An arginine lies on one of the β-strands of Protein ApaG, from Burkholderiales, offering a binder both a positive charge and a long stem to lean against. Around it, the site mixes small and branched hydrophobic residues with histidines and glutamines. Here a 64-residue minibinder meets that surface with two helices, and we follow it mutant by mutant, comparing each with the parent sequence, meaning the best design up to that point. All structures and changes in binding come from a computational model's predictions, and none has been observed experimentally.

Target sequence: MQHPTLHVDVHTHYLPHQSSPAQSQYRFAYTVRITNQGAQAAQIIARHWWIEDANNRTEQVRGLGIVGEQPLLEPGETYEYTSGCALQTPQGQMRGHYLCVTDEGDVFECAIAPFEFNTTAQDNVAEIHSPNQEARVLH

Starting binder: NSEKEREIKIKIAYYKKLLERLKKLKEKYEENPEHNNGEMVEFLKEIIEELEELIKKYEEELKQ

The two are predicted to dock like this:
Amino acid sequence: MQHPTLHVDVHTHYLPHQSSPAQSQYRFAYTVRITNQGAQAAQIIARHWWIEDANNRTEQVRGLGIVGEQPLLEPGETYEYTSGCALQTPQGQMRGHYLCVTDEGDVFECAIAPFEFNTTAQDNVAEIHSPNQEARVLH
Amino acid sequence: NSEKEREIKIKIAYYKKLLERLKKLKEKYEENPEHNNGEMVEFLKEIIEELEELIKKYEEELKQ
Repeated sequence: MQHPTLHVDVHTHYLPHQSSPAQSQYRFAYTVRITNQGAQAAQIIARHWWIEDANNRTEQVRGLGIVGEQPLLEPGETYEYTSGCALQTPQGQMRGHYLCVTDEGDVFECAIAPFEFNTTAQDNVAEIHSPNQEARVLH
Repeated sequence: NSEKEREIKIKIAYYKKLLERLKKLKEKYEENPEHNNGEMVEFLKEIIEELEELIKKYEEELKQ
């Protein structure tokens, strides 16, 4: 009975100095903290994001790694990274998952519940858990 | 530089093993289409292609 358990926290920050509201350009940073709360080492291989603005325009971003890395997380380890997101509206949301592999070679998804971007909110915080009872071993 | 070459060889070996695992996973999704809405197969295809290019990049660095 082994469950890959990655705990994910996301903080978003509006970047006013890199934005141009008059040109419908709103730039945000998002900082992700990933903690392995399970008993197995897990490696993050790829990410798949859906990004939706306030006009329901959706964009997908997917690819190998997160910020060019495939970090390996031992039990109890935390990995943190920051990346950017550009929207045409002052509000939006992002959701998705990481594709991960355990130290035994089992591939699973770490789901990321939607989190918000907002030019008016300070330090948006979303607590995001991979679904423990629904950790999907993709074998 | 032999230390740099050793690090690159380790990366190549690791990524080739990962590539094998991902190709097997993709085959599983292709063989069981009710689990596949096309998105996972397409996602894995893209990741496999990127990983193949990364391996080629490291193999070229090893020849310098």

The binder's first helix places Y14 and Y15 within hydrogen-bonding reach of the target's Q43 and Q70, while L18, R21 and L25 rest on the target's I45, G105 and V107, respectively. On the second helix, F43 and I47 cover the area around the target's A46, E50 hydrogen-bonds to the backbone of the target's L64, and E46 forms a salt bridge with that arginine, R62.

## Mutant 1: R21K

R21K leaves predicted binding about the same. The arginine on the binder's first helix lies against the target's G105, whereas the lysine only grazes the target's V101. On the other helix, F43 loses contact with the target's R47, and I47 with G63. Both side chains are long and positive, and the tie suggests that arginine's particular head group contributes little here. The parent sequence stays.

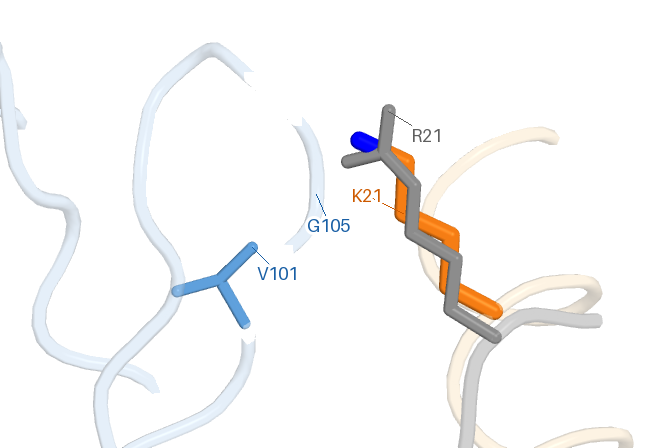
R21K beside the target's V101 and G105, with the old side chain in gray, the new one in orange and target residues in blue. Here and below, any dashes link polar atoms that lie close in one sampled model; the text counts only contacts that most of the models share.

## Mutant 2: L51F

L51F ranks far worse. The leucine, on the second helix, makes only glancing contact with the target's L64, and with phenylalanine the model cannot place the binder confidently. A light contact can look like an invitation to add bulk, but a rigid ring may need more room than this spot offers. The mutation is dropped.

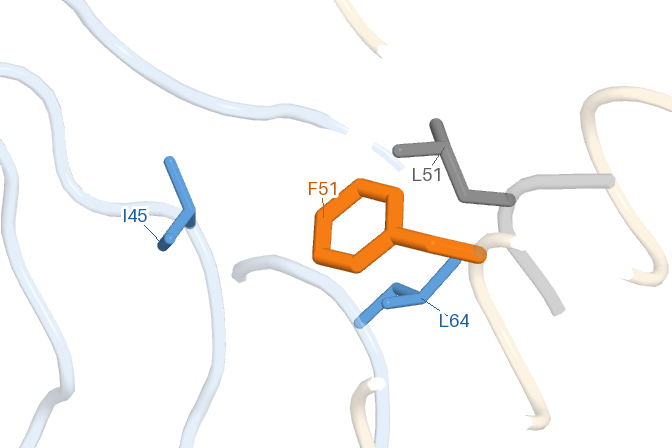
L51F with the target's I45 and L64.

## Mutant 3: K56E

With K56E, the ranking is essentially unchanged. This position lies farther along the binder's second helix, and neither lysine nor glutamate makes a lasting contact with the target. That probably explains why even a reversal of charge passes unnoticed. The parent sequence keeps its lysine.

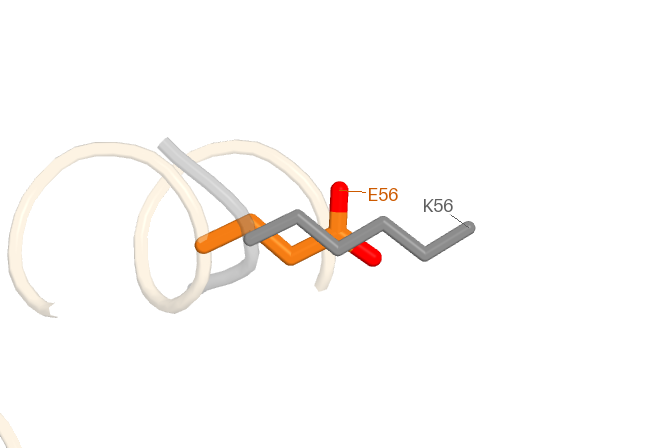
K56E, with no target residue near enough to be drawn.

## Mutant 4: Y14F

Y14F is predicted to make little difference to binding. The binder's tyrosine both leans on the target's Q43 and hydrogen-bonds to it. Phenylalanine lacks the hydroxyl, so it gives up the bond while keeping the ring contact. In this pose the hydroxyl seems dispensable, perhaps because water can satisfy the glutamine equally well. With nothing gained, Y14 remains.

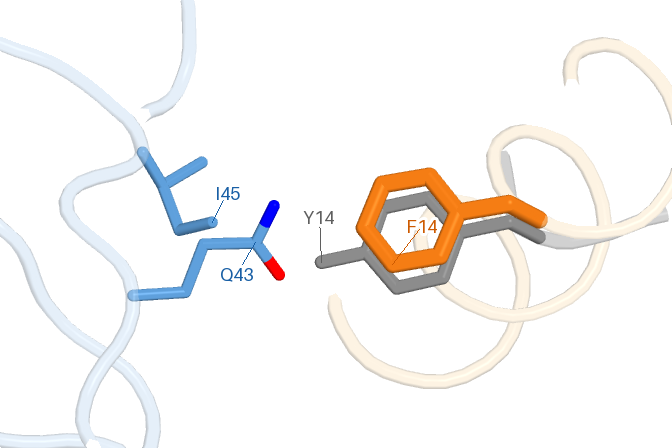
Y14F next to the target's Q43 and I45.

## Mutant 5: F43L and I47E

Together, F43L and I47E are predicted to weaken binding greatly. In the parent sequence, F43 spreads across the target's A46, R47, H48, R62 and L99, and I47 sits a turn away on A46, G63 and L64. The mutant has no reliable pose. Leucine offers less surface than the ring, and glutamate brings a charge to a largely nonpolar patch, where shedding its water would be costly. Either could be responsible, and neither is kept.

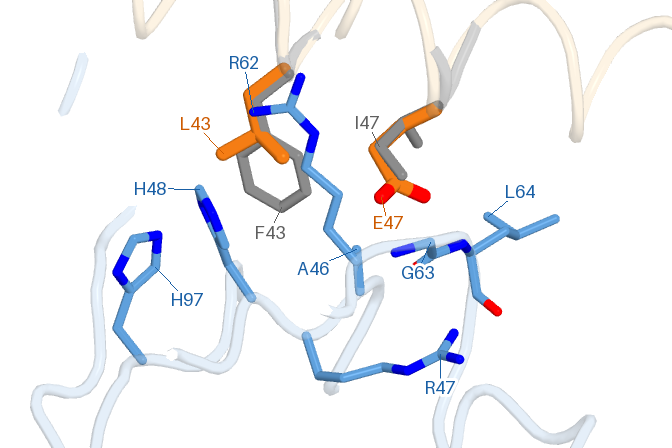
F43L and I47E, laid onto the earlier design's pose, with the target's A46, R47, H48, R62, G63, L64 and H97.

## Mutant 6: Y14F and I47M

The combination of Y14F and I47M ranks worse. The model no longer settles on a placement, so we cannot say what replaces the contacts of Y14 with the target's Q43, or of I47 with A46, G63 and L64. Since Y14F alone was neutral, suspicion falls on I47M. Methionine is hydrophobic too, but its flexible, unbranched chain may fit this patch less well than compact isoleucine. The parent sequence is retained.

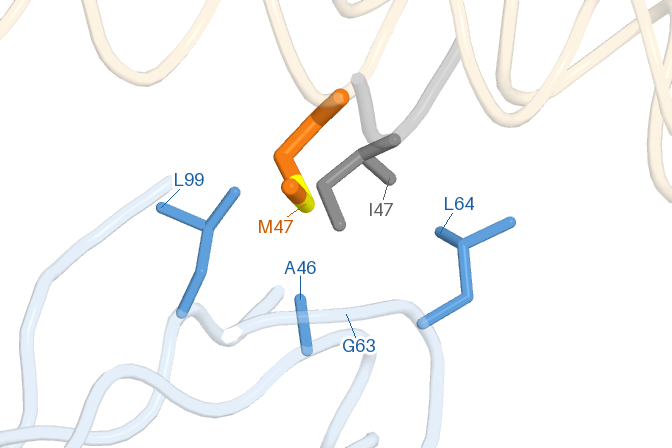
I47M among the target's A46, G63, L64 and L99.

## Mutant 7: Y15T and I47S

Predicted binding is much weaker with Y15T and I47S, and the pose becomes uncertain. Threonine is probably too short to reproduce the hydrogen bond from the binder's Y15 to the target's Q70. Serine, small and polar, would leave bare much of the surface that I47 covers. Both mutations are discarded. Every replacement of I47 so far has accompanied a loss, though always alongside another mutation.

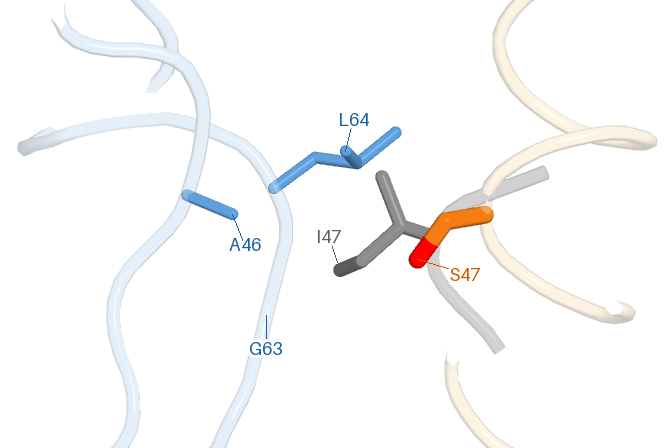
I47S with the target's A46, G63 and L64.

## Mutant 8: L18F and L51V

L18F with L51V is predicted to strengthen binding greatly. On the first helix, L18 touches only the target's I45, but phenylalanine extends to L64 and Q70 as well. On the second, valine settles against the target's L64, which the longer leucine merely brushed.

The whole binder shifts. Its Y14 gains a hydrogen bond to the target's Q70, and its M40 reaches L99. In exchange, Y14 stops leaning on Q43, R21 leaves G105, and F43 leaves R47. A larger residue on one helix and a smaller one on the other may let the pair sit more snugly around the target's L64, although their contributions cannot be separated. This mutant becomes the parent sequence.

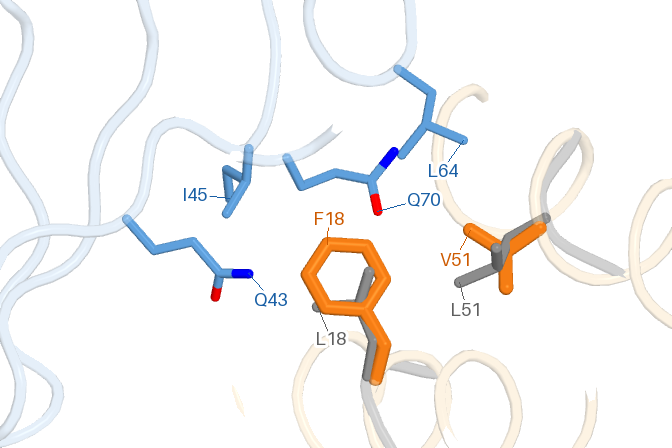
L18F and L51V, with the old binder laid onto the new pose, near the target's Q43, I45, L64 and Q70.

## Mutant 9: F18W and L22W

F18W plus L22W ranks far worse. The binder's F18 already fits against the target's I45, L64 and Q70, while L22, a turn along, just skims I45. With tryptophan at both positions, no dependable pose emerges. Such large neighbors plausibly crowd the interface, though one alone might be enough to do so. Neither is carried forward.

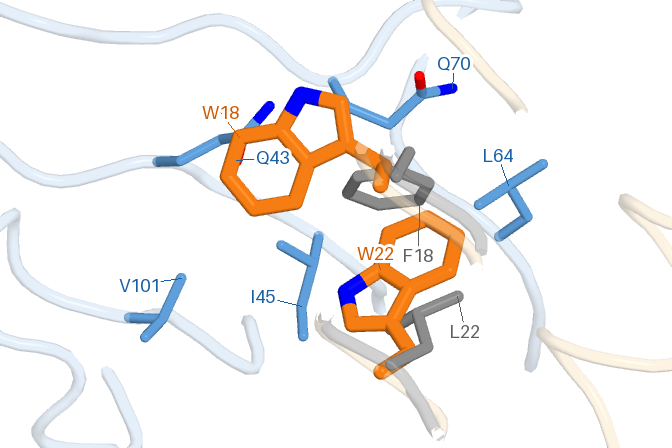
F18W and L22W, laid onto the earlier design's pose, with the target's Q43, I45, L64, Q70 and V101.

## Mutant 10: Y14E

Y14E is predicted to weaken binding sharply. In the current parent sequence, the tyrosine hydrogen-bonds to both Q43 and Q70 of the target, and the glutamate version cannot be placed with confidence. Glutamate can accept hydrogen bonds, but it is shorter, charged and has no ring. Given that phenylalanine was tolerated in the earlier pose, aromatic size may matter more here than polarity alone. Y14 stays.

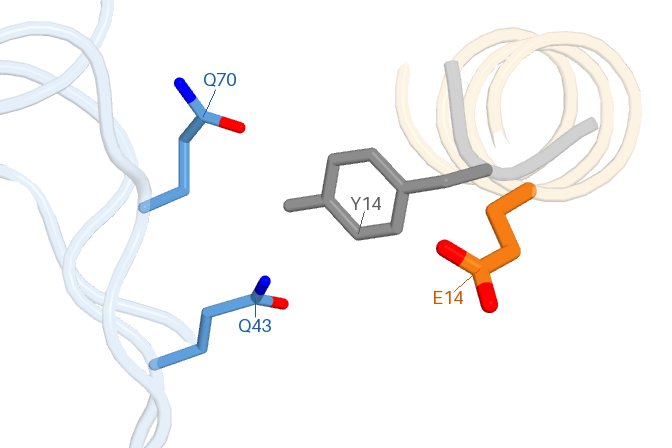
Y14E with the target's Q43 and Q70.

## Mutant 11: E46L

For E46L, predicted binding is far weaker. The binder's glutamate forms a salt bridge with the target's R62, while leucine hardly reaches the arginine. The binder's I47 picks up contact with the target's G63, evidently too little to compensate. Leucine is similar in size to glutamate, which points to the lost charge pairing as the likely cause. The mutation is rejected.

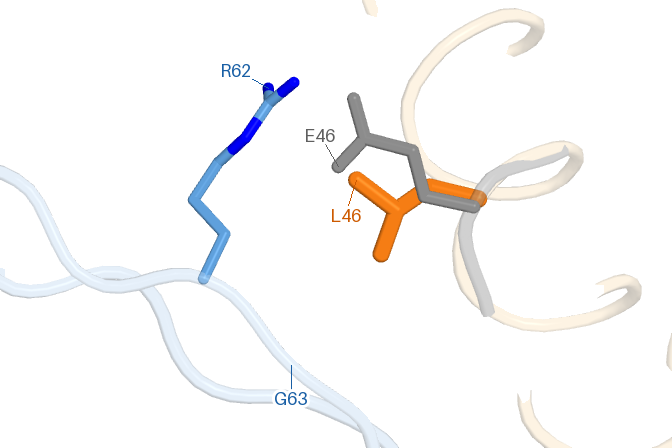
E46L beside the target's R62 and G63.

## Mutant 12: R21M and L22I

The pair R21M and L22I ranks better. Since the pose shifted, the binder's R21 has had only a faint contact with the target's Q43. Methionine lightly touches Q43, I45 and V101, while isoleucine at position 22 skims the target's I45 much as leucine did. An uncharged chain may suit these hydrophobic neighbors better than arginine does, but such slim contacts neither fully explain the gain nor show which mutation earns it. Both enter the parent sequence.

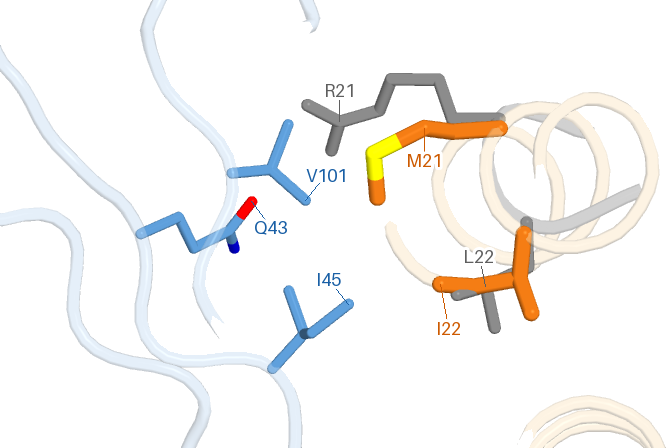
R21M and L22I with the target's Q43, I45 and V101.

## Mutant 13: F18L and E46V

Combining F18L with E46V makes predicted binding much weaker. Back as leucine, binder position 18 keeps the target's I45 but loses L64 and Q70. Valine at position 46 rests against the target's R62 without being able to form a salt bridge. Elsewhere, the binder's M40 trades the target's L99 for E109, and F43 regains R47. The lost ring and the lost charge are both plausible causes, so this mutant does not isolate either. The parent sequence stands.

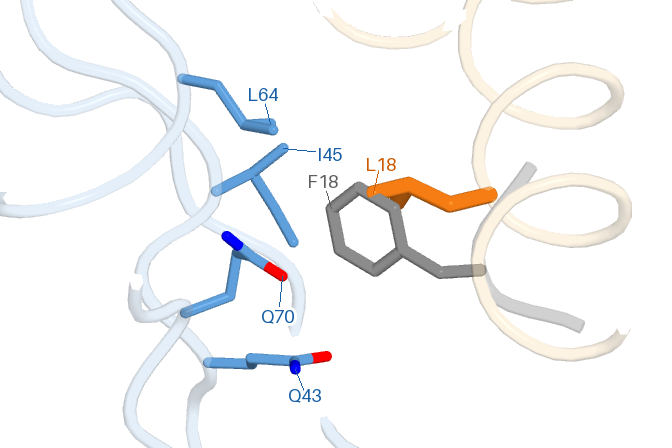
F18L near the target's Q43, I45, L64 and Q70.

## Mutant 14: F43Y

F43Y ranks far below the parent sequence. Phenylalanine here lies on the target's A46, H48 and R62. Tyrosine leaves those residues for H97 and L99, and hydrogen-bonds to H97. On the first helix, L25 gains contact with the target's V101 and G105, and K28 bonds to the backbone of G105. The added hydroxyl seems to draw the ring out of its seat, at a cost the new contacts do not repay. F43 is kept.

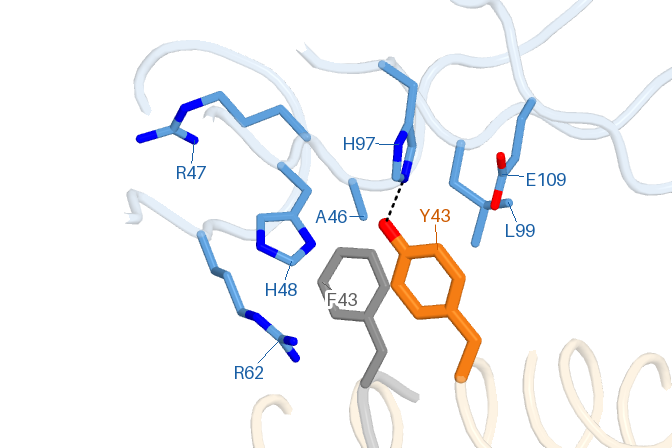
F43Y among the target's A46, R47, H48, R62, H97, L99 and E109.

## Mutant 15: M21A

M21A is predicted to weaken binding by a wide margin. The binder's methionine has only light contacts with the target's Q43, I45 and V101, and alanine ends up against V107 instead. Those contacts alone hardly account for so large a loss. Arginine, lysine and methionine have all been workable here, so a long side chain may help to position the first helix. Methionine remains.

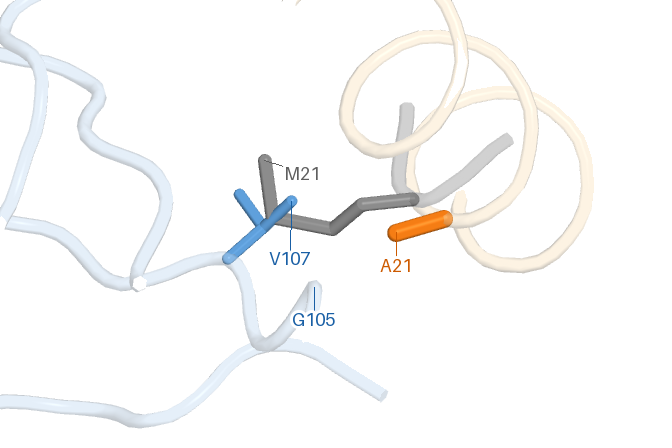
M21A, with the old binder laid onto the new pose, beside the target's G105 and V107.

## Mutant 16: L25A

Predicted binding is stronger with L25A. Leucine rests on the target's V107, whereas alanine sits against V101, and the end of the first helix gains new partners. The binder's Y29 takes over V107, and its K28 forms a salt bridge with the target's D106 and a hydrogen bond to the backbone of E104. Trimming the side chain probably lets this end of the helix approach more closely. L25A joins the parent sequence.

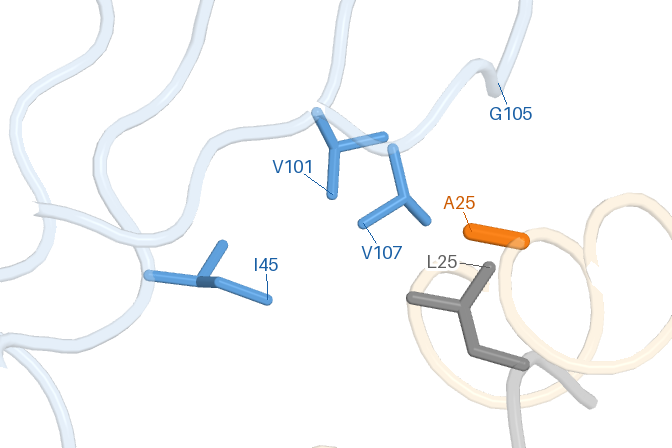
L25A with the target's I45, V101, G105 and V107.

## Mutant 17: E46T

E46T ranks far worse. The parent's glutamate pairs with the target's R62, and with threonine the model finds no convincing pose. Threonine is polar, but short and uncharged. Like leucine and valine before it, it cannot make the salt bridge, which supports the inference that this position needs a negative charge. E46 is retained.

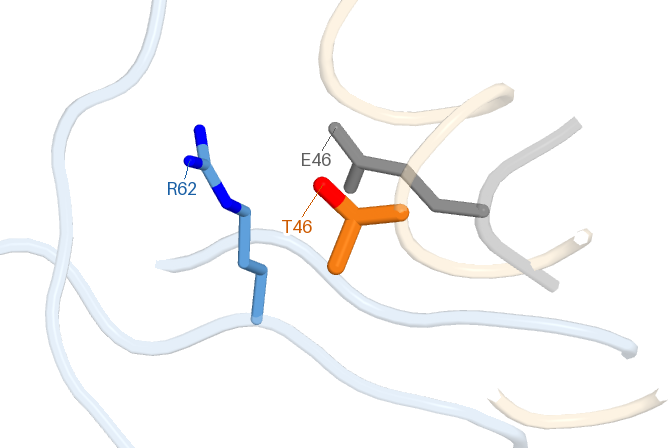
E46T beside the target's R62.

## The final design

The best design overall is mutant 16, which carries L18F, R21M, L22I, L25A and L51V. It ranks far better than the starting binder, and its interface is predicted with confidence.

Final binder: NSEKEREIKIKIAYYKKFLEMIKKAKEKYEENPEHNNGEMVEFLKEIIEEVEELIKKYEEELKQ

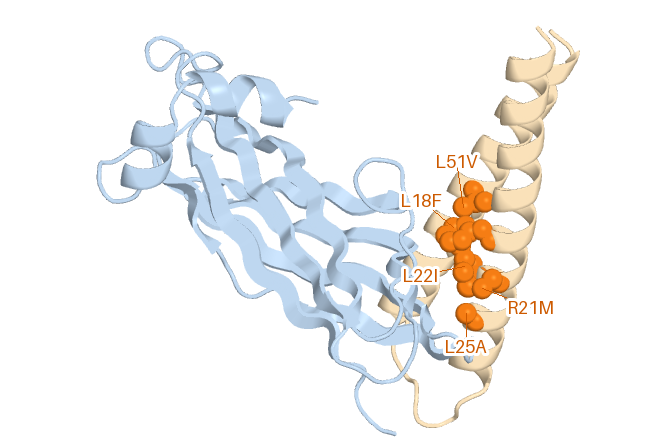
The whole final complex, with the target in pale blue, the binder in pale orange and side chains that differ from the start as orange spheres.

## What this target wants

The predictions favor a closely fitted hydrophobic center. On the binder's second helix, that means phenylalanine at 43 over the target's A46, H48 and R62, isoleucine at 47 over A46, G63 and L64, and a compact valine at 51 against L64. The binder's M40 and L44 extend this surface to the target's L99 and V107. On the first helix, the favored pattern is phenylalanine at 18, a long chain such as methionine at 21, and a small residue at 25.

Polar contacts frame that center. The best supported is the salt bridge from the binder's E46 to the target's R62, which E39 also joins in the final model. The binder's Y14 and Y15 meet the target's glutamines, E50 bonds to the backbone of L64, and K28 pairs with D106.

The predictions argue against removing the charge at binder position 46, adding a hydroxyl at 43, putting a ring at 51, shortening 21 to alanine or exchanging the ring at 14 for an acid. With less certainty, because the mutations came in pairs, they also disfavor replacing I47 or placing tryptophans at 18 and 22.